The binding site on the DUF2945 domain-containing protein from Nocardia posed a problem of mixed chemistry. Its strands displayed aliphatic and aromatic side chains among histidines and charged residues, so an antibody had to cover nonpolar surface while satisfying the polar groups beside it. All structures and outcomes here were computed: each verdict came from a modelled interface, with no laboratory measurement behind it.

Target sequence: MFDKLAVGDSVAWWADSHGRGVEAHDPKAVLRSGRVVSVHHHPTEPNRVVACLVECRAPAAGVYIATIRPDQGHQPTVLTRADDH

Starting antibody Fv: VH: QVQLVQSGAEVKKPGASVKVSCKASGYTDDIYTISWVRQAPGQGIEWMGWIIFDIGRTNYAQKVQGRVTMTTDRSTSTAYMDLRSLRSDDTAVYYCARAPLDGGEYVPYRGSMEVWGQGTTVTVSS VL: DVVMTQSPLSLPVTLGQPASISCRSSQSLLDSDGDTYLNWFQQRPGQSPRRLIYKLSNRDSGVPDRFSGSGSGTDFTLKISRVEAEDVGFYYCMQNLQPPFTFGGGTKVEIK

Computed backbone of the complex, before any changes:
């Protein structure tokens, strides 16, 4: 899934209060969502995504940036592709 | 190991601008912020703002809002702080500081200035 | 803005003895994620600041274990268990719970 992410995609994932990726049924799971603003690749494996920055919005805090990483268990789902805008 | 090297000392007149650079050496696949702070002679430390290096998103302290621009150049691993309309009370040592973004970094961004540059003295006098 | 208040402003110490520096915040620095966003920095004479402690009590790599941070929501302490000559300088607390990030006024540590 990560290697299909592109800047401008809207994504959602489940994380705990420390930002680690968890399953949707985990009692600590909180749904996060936002728009991908940066995609980072492994320096020697150019097709391997190691992280994305996601711009998010919260009611009290406004706009913020979250980092999602395969090595922290994040499993993003694409809600809307950038080309659908 | 990450090191931050800043540009050299500057002497400016009131009304001028100054642009301080902060070059990072080290592994570039990390996602990080650069914060800028300043310390006037004999005074404490004042936070000026941060920039998310990769995407250029900024947050400026209200006291310098409208006079400061922070930018990055990813190709040279360099961050810049441009302070305009200088006044004598802008005389200070300016520091850049770097913090990696973790997967748990949410609102507001909370990078804790892990690595500091050596400082750049800016003197504003007539 | 979160106001950070340090005490004392000046702390004369005796080599080999313990020292403590206090910091108080105008609001809780404990977040819903369970972490407390309080940091301590050391600035030796003529040097840039160096982070000692982050998230209340975590020592940075290379920081001697004679330094420890503790506290609760709004009241925080940096302790030096046995002061050494190299500990001379200024110490600052800082909150990074929310922008603008704010520092305490500093505590000057000097040998008696």
């Amino acid at each position: 899934m990560f290697d299909k992410l592109a800047v401008g995609d809207s994504v959602a994932w489940w994380a705990d209060s420390h930002g680690r990726g968890v399953e949707a049924h985990d009692p600590k799971a909180v749904l996060r969502s936002g728009r991908v603003v940066s995609v980072h690749h492994h320096p020697t494996e150019p097709n391997r995504v190691v992280a994305c920055l996601v711009e998010c919005r919260a009611p009290a805090a406004g706009v913020y940036i979250a980092t999602i990483r395969p090595d922290q268990g994040h499993q993003p789902t694409v809600l809307t592709r950038a080309d659908d805008h | 190991q990450v090191q931050l090297v800043q540009s050299g000392a500057e002497v400016k007149k009131p009304g001028a601008s100054v642009k301080v650079s902060c070059k990072a050496s080290g592994y570039t696949d990390d996602i990080y912020t650069i914060s800028w702070v300043r310390q006037a002679p004999g005074q404490g430390i004042e936070w000026m703002g941060w920039i998310i290096f990769d995407i250029g998103r900024t947050n400026y302290a209200q006291k310098v809002q409208g006079r400061v621009t922070m930018t990055t150049d990813r190709s040279t691993s360099t961050a810049y702080m441009d302070l305009r309309s200088l006044r004598s009370d802008d005389t200070a040592v300016y520091y850049c500081a770097r913090a990696p973004l973790d997967g748990g970094e949410y609102v507001p961004y909370r990078g804790s200035m892990e690595v500091w540059g050596q400082g750049t003295t800016v003197t504003v006098s007539s | 803005d979160v106001v950070m208040t340090q005490s004392p402003l000046s702390l004369p110490v005796t080599l080999g003895q313990p020292a403590s520096i206090s910091c108080r915040s105008s609001q809780s620095l404990l977040d819903s994620d369970g972490d407390t966003y309080l940091n301590w920095f050391q600035q030796r004479p003529g040097q840039s600041p160096r982070r000692l402690i982050y998230k209340l009590s975590n020592r940075d790599s290379g920081v001697p274990d004679r330094f420890s941070g503790s506290g609760s929501g709004t009241d925080f302490t940096l302790k030096i268990s046995r002061v050494e000559a190299e500990d001379v300088g200024f110490y600052y607390c800082m909150q990074n719970l929310q922008p603008p990030f704010t520092f305490g006024g500093g505590t000057k540590v000097e040998i008696k």

Numbering runs sequentially along each chain. The prefixes H: and L: mark the antibody's heavy and light chains, and unprefixed residues belong to the target. Each design was compared with the parent, the best sequence up to that point.

The first design, H:R57K/V107Q, was computed to be unfavorable. In the parent, H:Arg57 in CDR-H2 formed a salt bridge with Glu55, and H:Val107 in CDR-H3 lay against Tyr64. The variant could not be placed reliably on the target. Lysine keeps the charge but lacks arginine's broad guanidinium group, and glutamine is more polar than valine, so either substitution could have been responsible.

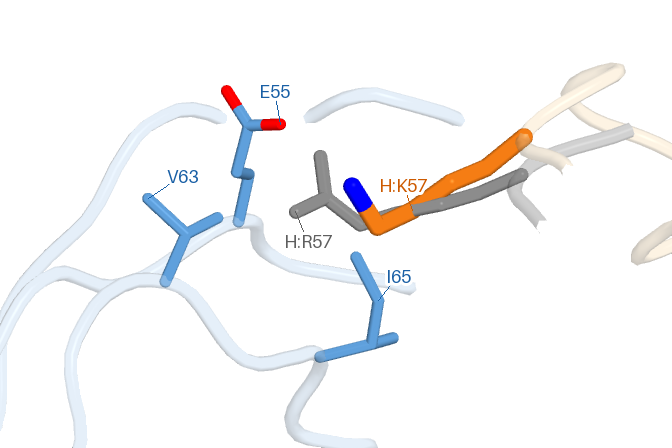
H:R57K near Glu55, Val63 and Ile65, with the old side chain in gray, the new one in orange and target residues in blue. These views use one predicted model apiece and draw its polar contacts as dashes; the discussion ignores those that don't recur across predictions.

H:D29N in CDR-H1 was predicted to be tolerated, and the parent stayed. The aspartate had rested against Pro43, whereas the asparagine met Val50. Elsewhere, H:Leu101 gained contact with Leu53 and H:Tyr106 hydrogen-bonded to Arg32, without net benefit. The negative charge at this position appeared dispensable.

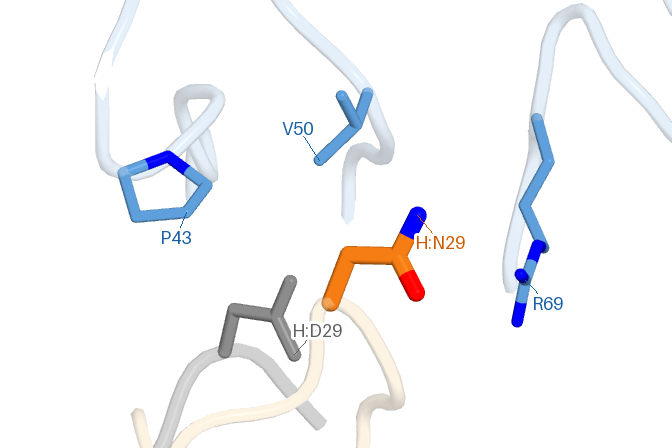
H:D29N with Pro43, Val50 and Arg69.

With H:D54H, predicted affinity was lower. H:Asp54 in CDR-H2 had hydrogen-bonded to Ser38 and His40, and the variant had no dependable binding mode. A bulkier, largely neutral imidazole was probably a poor replacement for a compact carboxylate between these polar partners.

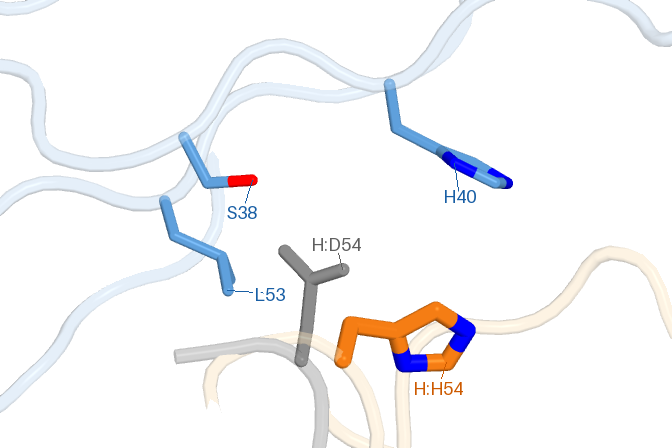
H:D54H with Ser38, His40 and Leu53.

H:I52L/I55V was predicted to weaken binding. Both CDR-H2 isoleucines had touched Ile65, and H:Ile55 also covered Val37 and Leu53. No trustworthy complex emerged. Because both substitutions preserved nonpolar character, the result suggested that branching or length mattered on this patch, although their effects could not be separated.

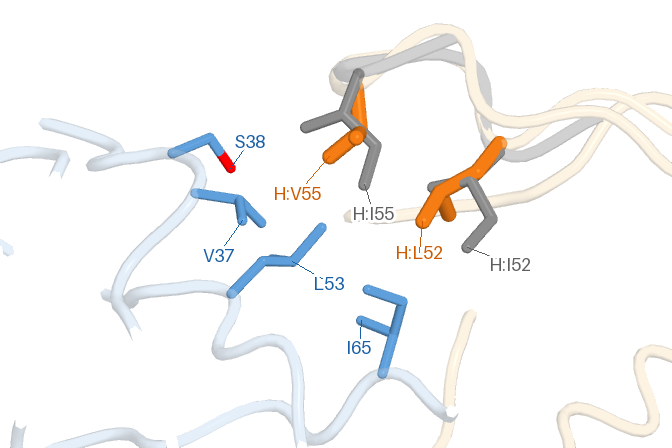
H:I52L/I55V with Val37, Ser38, Leu53 and Ile65.

H:Y106E in CDR-H3 left predicted affinity essentially unchanged and was not retained. The tyrosine had only grazed His18, Tyr64, Ile65 and Ala66, and the glutamate found no consistent partner. H:Leu101 gained Leu53 while H:Val107 lost Tyr64. The aromatic ring apparently contributed little in this parent.

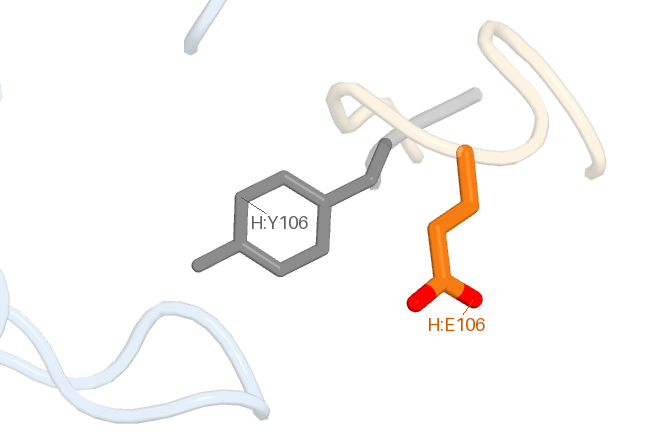
H:Y106E, with the old binder overlaid on the new pose and no target residue near enough to draw.

H:L101W, also in CDR-H3, was predicted to be damaging. The leucine had sat just within reach of Leu53, Thr67 and Arg69, but with tryptophan the antibody's placement became uncertain. The large, rigid indole may not have fitted the available space.

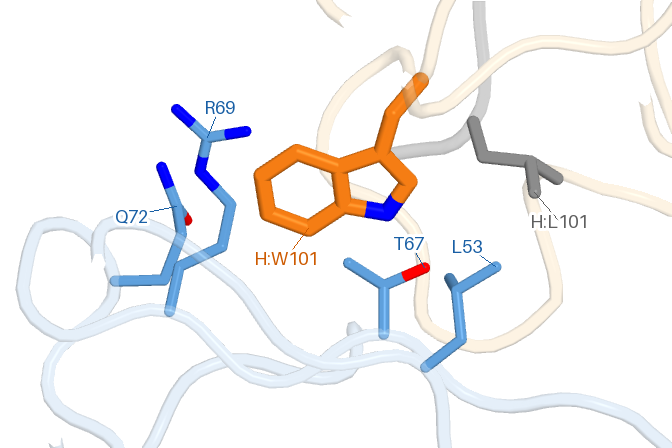
H:L101W with Leu53, Thr67, Arg69 and Gln72.

In CDR-L1, L:D35M was expected to reduce affinity. The aspartate had made only marginal contact with His18, yet the variant yielded no reliable complex. So faint a contact did not explain the loss.

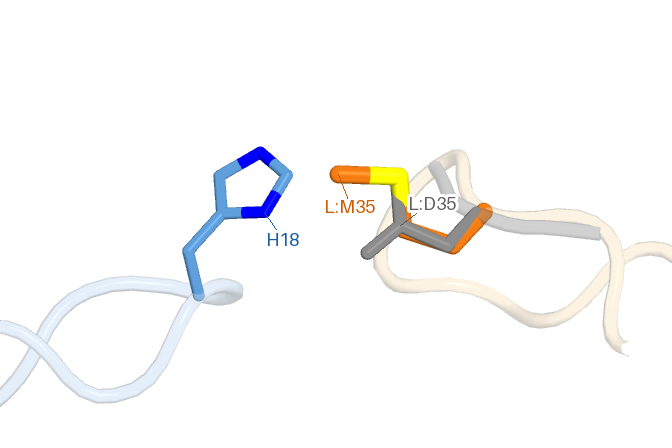
L:D35M near His18, with the variant overlaid on the earlier design's pose.

H:D29G/I31P/D102R was predicted to strengthen binding greatly and became the parent. In CDR-H1, H:Gly29 gave up firm contact with Pro43, while H:Pro31 preserved the isoleucine's contacts with His40, Ala51 and Leu53. In CDR-H3, position H:102 exchanged faint contacts with Thr67 and Gln72 for one with Arg69. H:Tyr27 gained a hydrogen bond to the His41 backbone and H:Leu101 reached Leu53, although H:Asp54 lost Ser38 and H:Val107 lost Tyr64. Flexible glycine and rigid proline may have reshaped CDR-H1, but no single substitution could be credited.

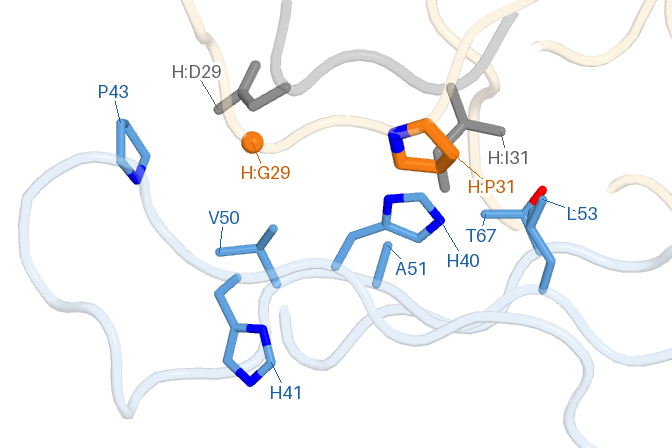
H:D29G/I31P with His40, His41, Pro43, Val50, Ala51, Leu53 and Thr67.

Predicted affinity was lower for H:G29T. Glycine had skimmed His40, His41, Pro43 and Val50, whereas threonine settled against Pro43. That firmer contact did not help, perhaps because a beta-branched residue restricts backbone conformations open to glycine.

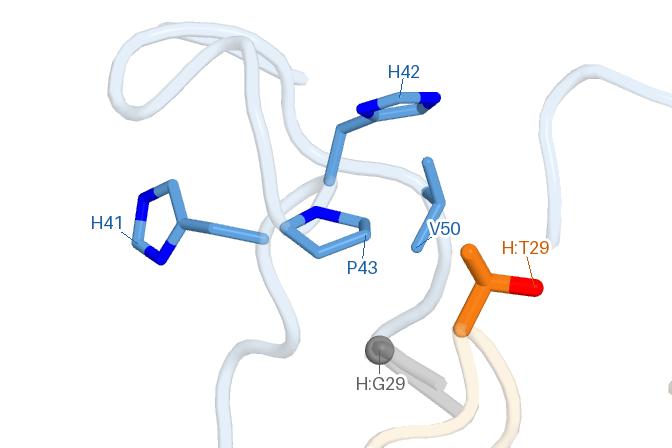
H:G29T with His41, His42, Pro43 and Val50.

H:G29S/Y106W with L:D33Q was computed to be unfavorable. Serine made only glancing contacts. H:Tyr106 had by now been lying against Arg32 and Tyr64, but tryptophan merely brushed Tyr64 and Ile65. In CDR-L1, a backbone hydrogen bond to His18 gave way to a bond from L:Gln33 to the Ser17 backbone. H:Tyr27 lost its His41 bond, H:Ile52 lost Ile65 and H:Ile55 lost Leu53, suggesting a widespread loosening.

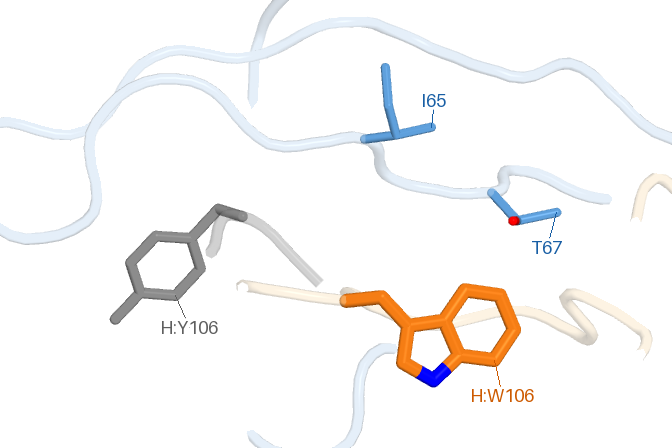
H:Y106W with Ile65 and Thr67, the old binder overlaid on the new pose.

H:P31I/R102D/Y106G was expected to reduce affinity sharply, and no credible complex was obtained. It restored two starting residues, including the isoleucine facing His40, Ala51 and Leu53, and removed the ring that met Arg32 and Tyr64. Glycine could also have made CDR-H3 more mobile, but the damage could not be apportioned.

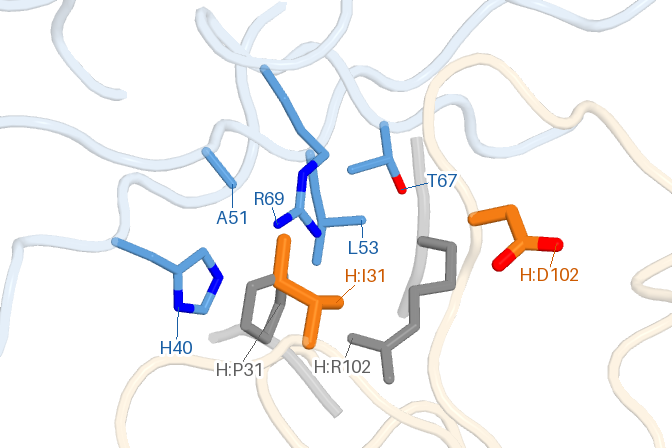
H:P31I/R102D with His40, Ala51, Leu53, Thr67 and Arg69.

H:V107D was predicted to be advantageous and was carried forward. The valine had no lasting target contact in this parent, while aspartate nestled against Thr67 and hydrogen-bonded to it. H:Leu101 also reached Thr67, and H:Glu105 gained a salt bridge with Arg32. A short acceptor matched to the threonine hydroxyl plausibly helped position the whole loop.

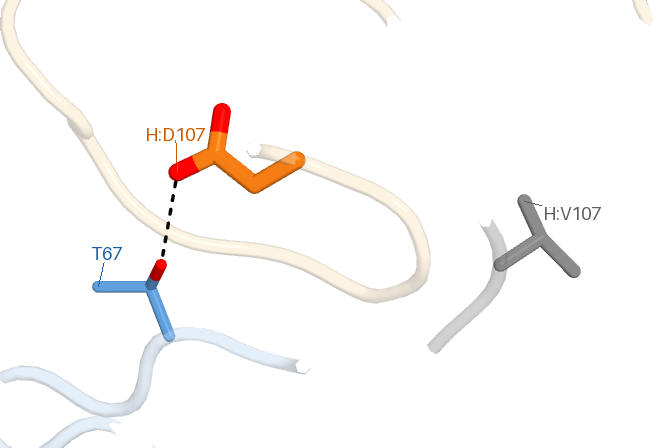
H:V107D with Thr67, the old binder overlaid on the new pose.

With H:Y27L/E105D, predicted affinity was higher, and this design became the parent. H:Leu27 lacked the tyrosine's bond to the His41 backbone and only grazed Pro43. The shorter H:Asp105 kept the Arg32 salt bridge and stayed against Tyr64, but no longer hydrogen-bonded to it. Meanwhile, H:Tyr106 formed a main-chain hydrogen bond with Ile65. Better backbone pairing may have outweighed the lost side-chain bonds.

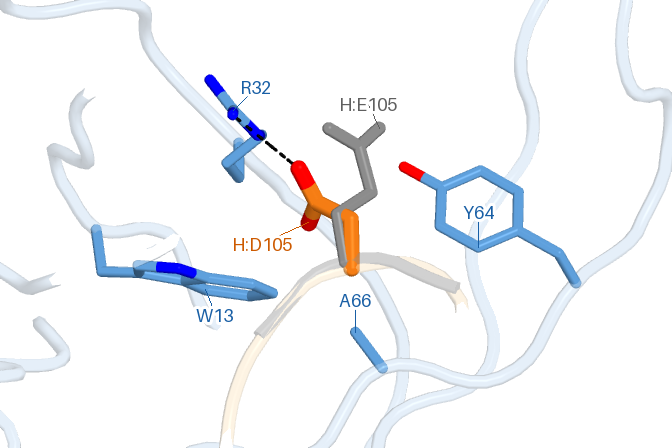
H:E105D with Trp13, Arg32, Tyr64 and Ala66.

L:D33Q alone was computed to be neutral and was not kept. Glutamine maintained the backbone bond to His18, lay against that residue and added a hydrogen bond to Ser17. Such additions may earn little where water competes for the same polar groups.

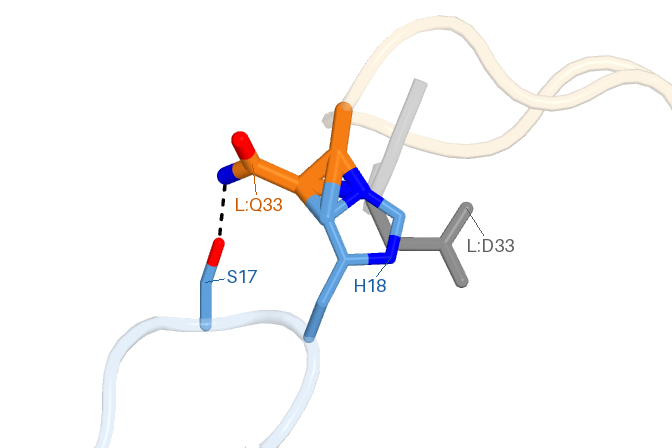
L:D33Q with Ser17 and His18.

H:D105E with L:D33N was predicted to be tolerated, leaving the parent in place. Glutamate recovered the Tyr64 hydrogen bond and retained the Arg32 salt bridge, while asparagine kept the backbone bond to His18 and drew closer to it. Either acid appeared able to serve Arg32, hinting that shortening this side chain was not the whole reason for the earlier gain.

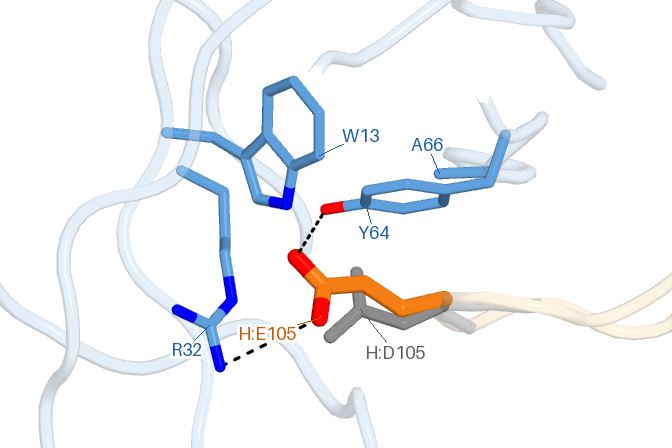
H:D105E with Trp13, Arg32, Tyr64 and Ala66.

H:D54N with L:D33Y was predicted to weaken binding. H:Asn54 remained against His40 but lost the hydrogen bond to it. L:Tyr33 lay over Ser17 and His18, bonding to the Ser17 backbone in place of the earlier His18 bond. A need for the carboxylate would also fit the H:D54H result, though the tyrosine could have shared the blame.

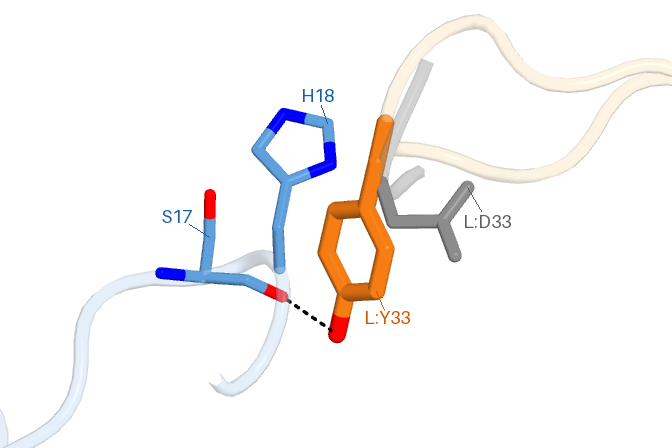
L:D33Y with Ser17 and His18.

For L:D33N alone, predicted affinity was about the same, and the parent was kept. The backbone hydrogen bond to His18 persisted, as expected of an interaction that does not require a charged side chain.

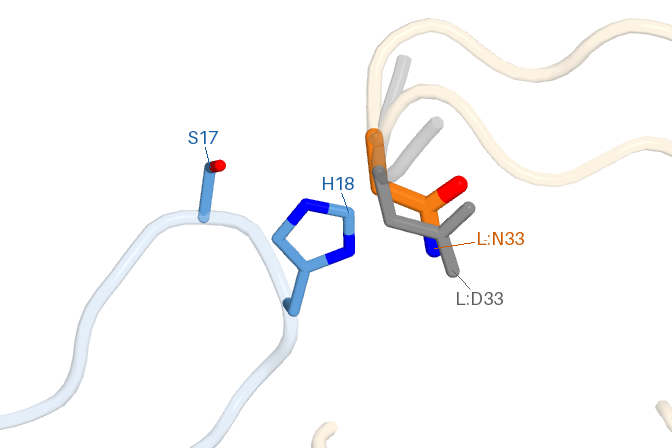
L:D33N with Ser17 and His18.

The best design overall carried H:Y27L/D29G/I31P/D102R/E105D/V107D and an unchanged light chain. Its interface was modelled with confidence, and its predicted affinity was far higher than that of the starting antibody.

Final sequence: VH: QVQLVQSGAEVKKPGASVKVSCKASGLTGDPYTISWVRQAPGQGIEWMGWIIFDIGRTNYAQKVQGRVTMTTDRSTSTAYMDLRSLRSDDTAVYYCARAPLRGGDYDPYRGSMEVWGQGTTVTVSS VL: DVVMTQSPLSLPVTLGQPASISCRSSQSLLDSDGDTYLNWFQQRPGQSPRRLIYKLSNRDSGVPDRFSGSGSGTDFTLKISRVEAEDVGFYYCMQNLQPPFTFGGGTKVEIK

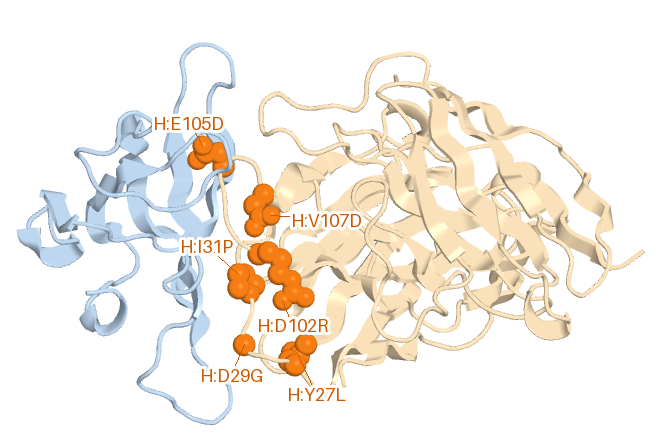
The final complex, with the target in pale blue, the antibody in pale orange and side chains differing from the start as orange spheres.

Taken together, the predictions favored a heavy chain that covered the nonpolar strand surface with closely fitting side chains: H:Pro31 against His40, Ala51 and Leu53, H:Ile52 and H:Ile55 over the patch around Ile65, and H:Leu101 against Leu53 and Thr67. Around these, they favored matched polar partners: H:Asp54 for His40, H:Arg57 for Glu55, H:Asp30 for Arg69, either acid at H:105 for Arg32, and H:Asp107 for Thr67. CDR-H3 also paired its backbone with the target strand through H:Gly104 and H:Tyr106, while H:Tyr106, H:Pro108 and H:Tyr109 covered the surface around Tyr64 and Ile65.

The models preferred glycine to threonine at H:29 and accepted aspartate, asparagine or glutamine at L:33. They argued against tryptophan at H:101, histidine at H:54 and methionine at L:35, and for caution with even conservative substitutions in CDR-H2. An added contact was not, by itself, a sign of higher predicted affinity.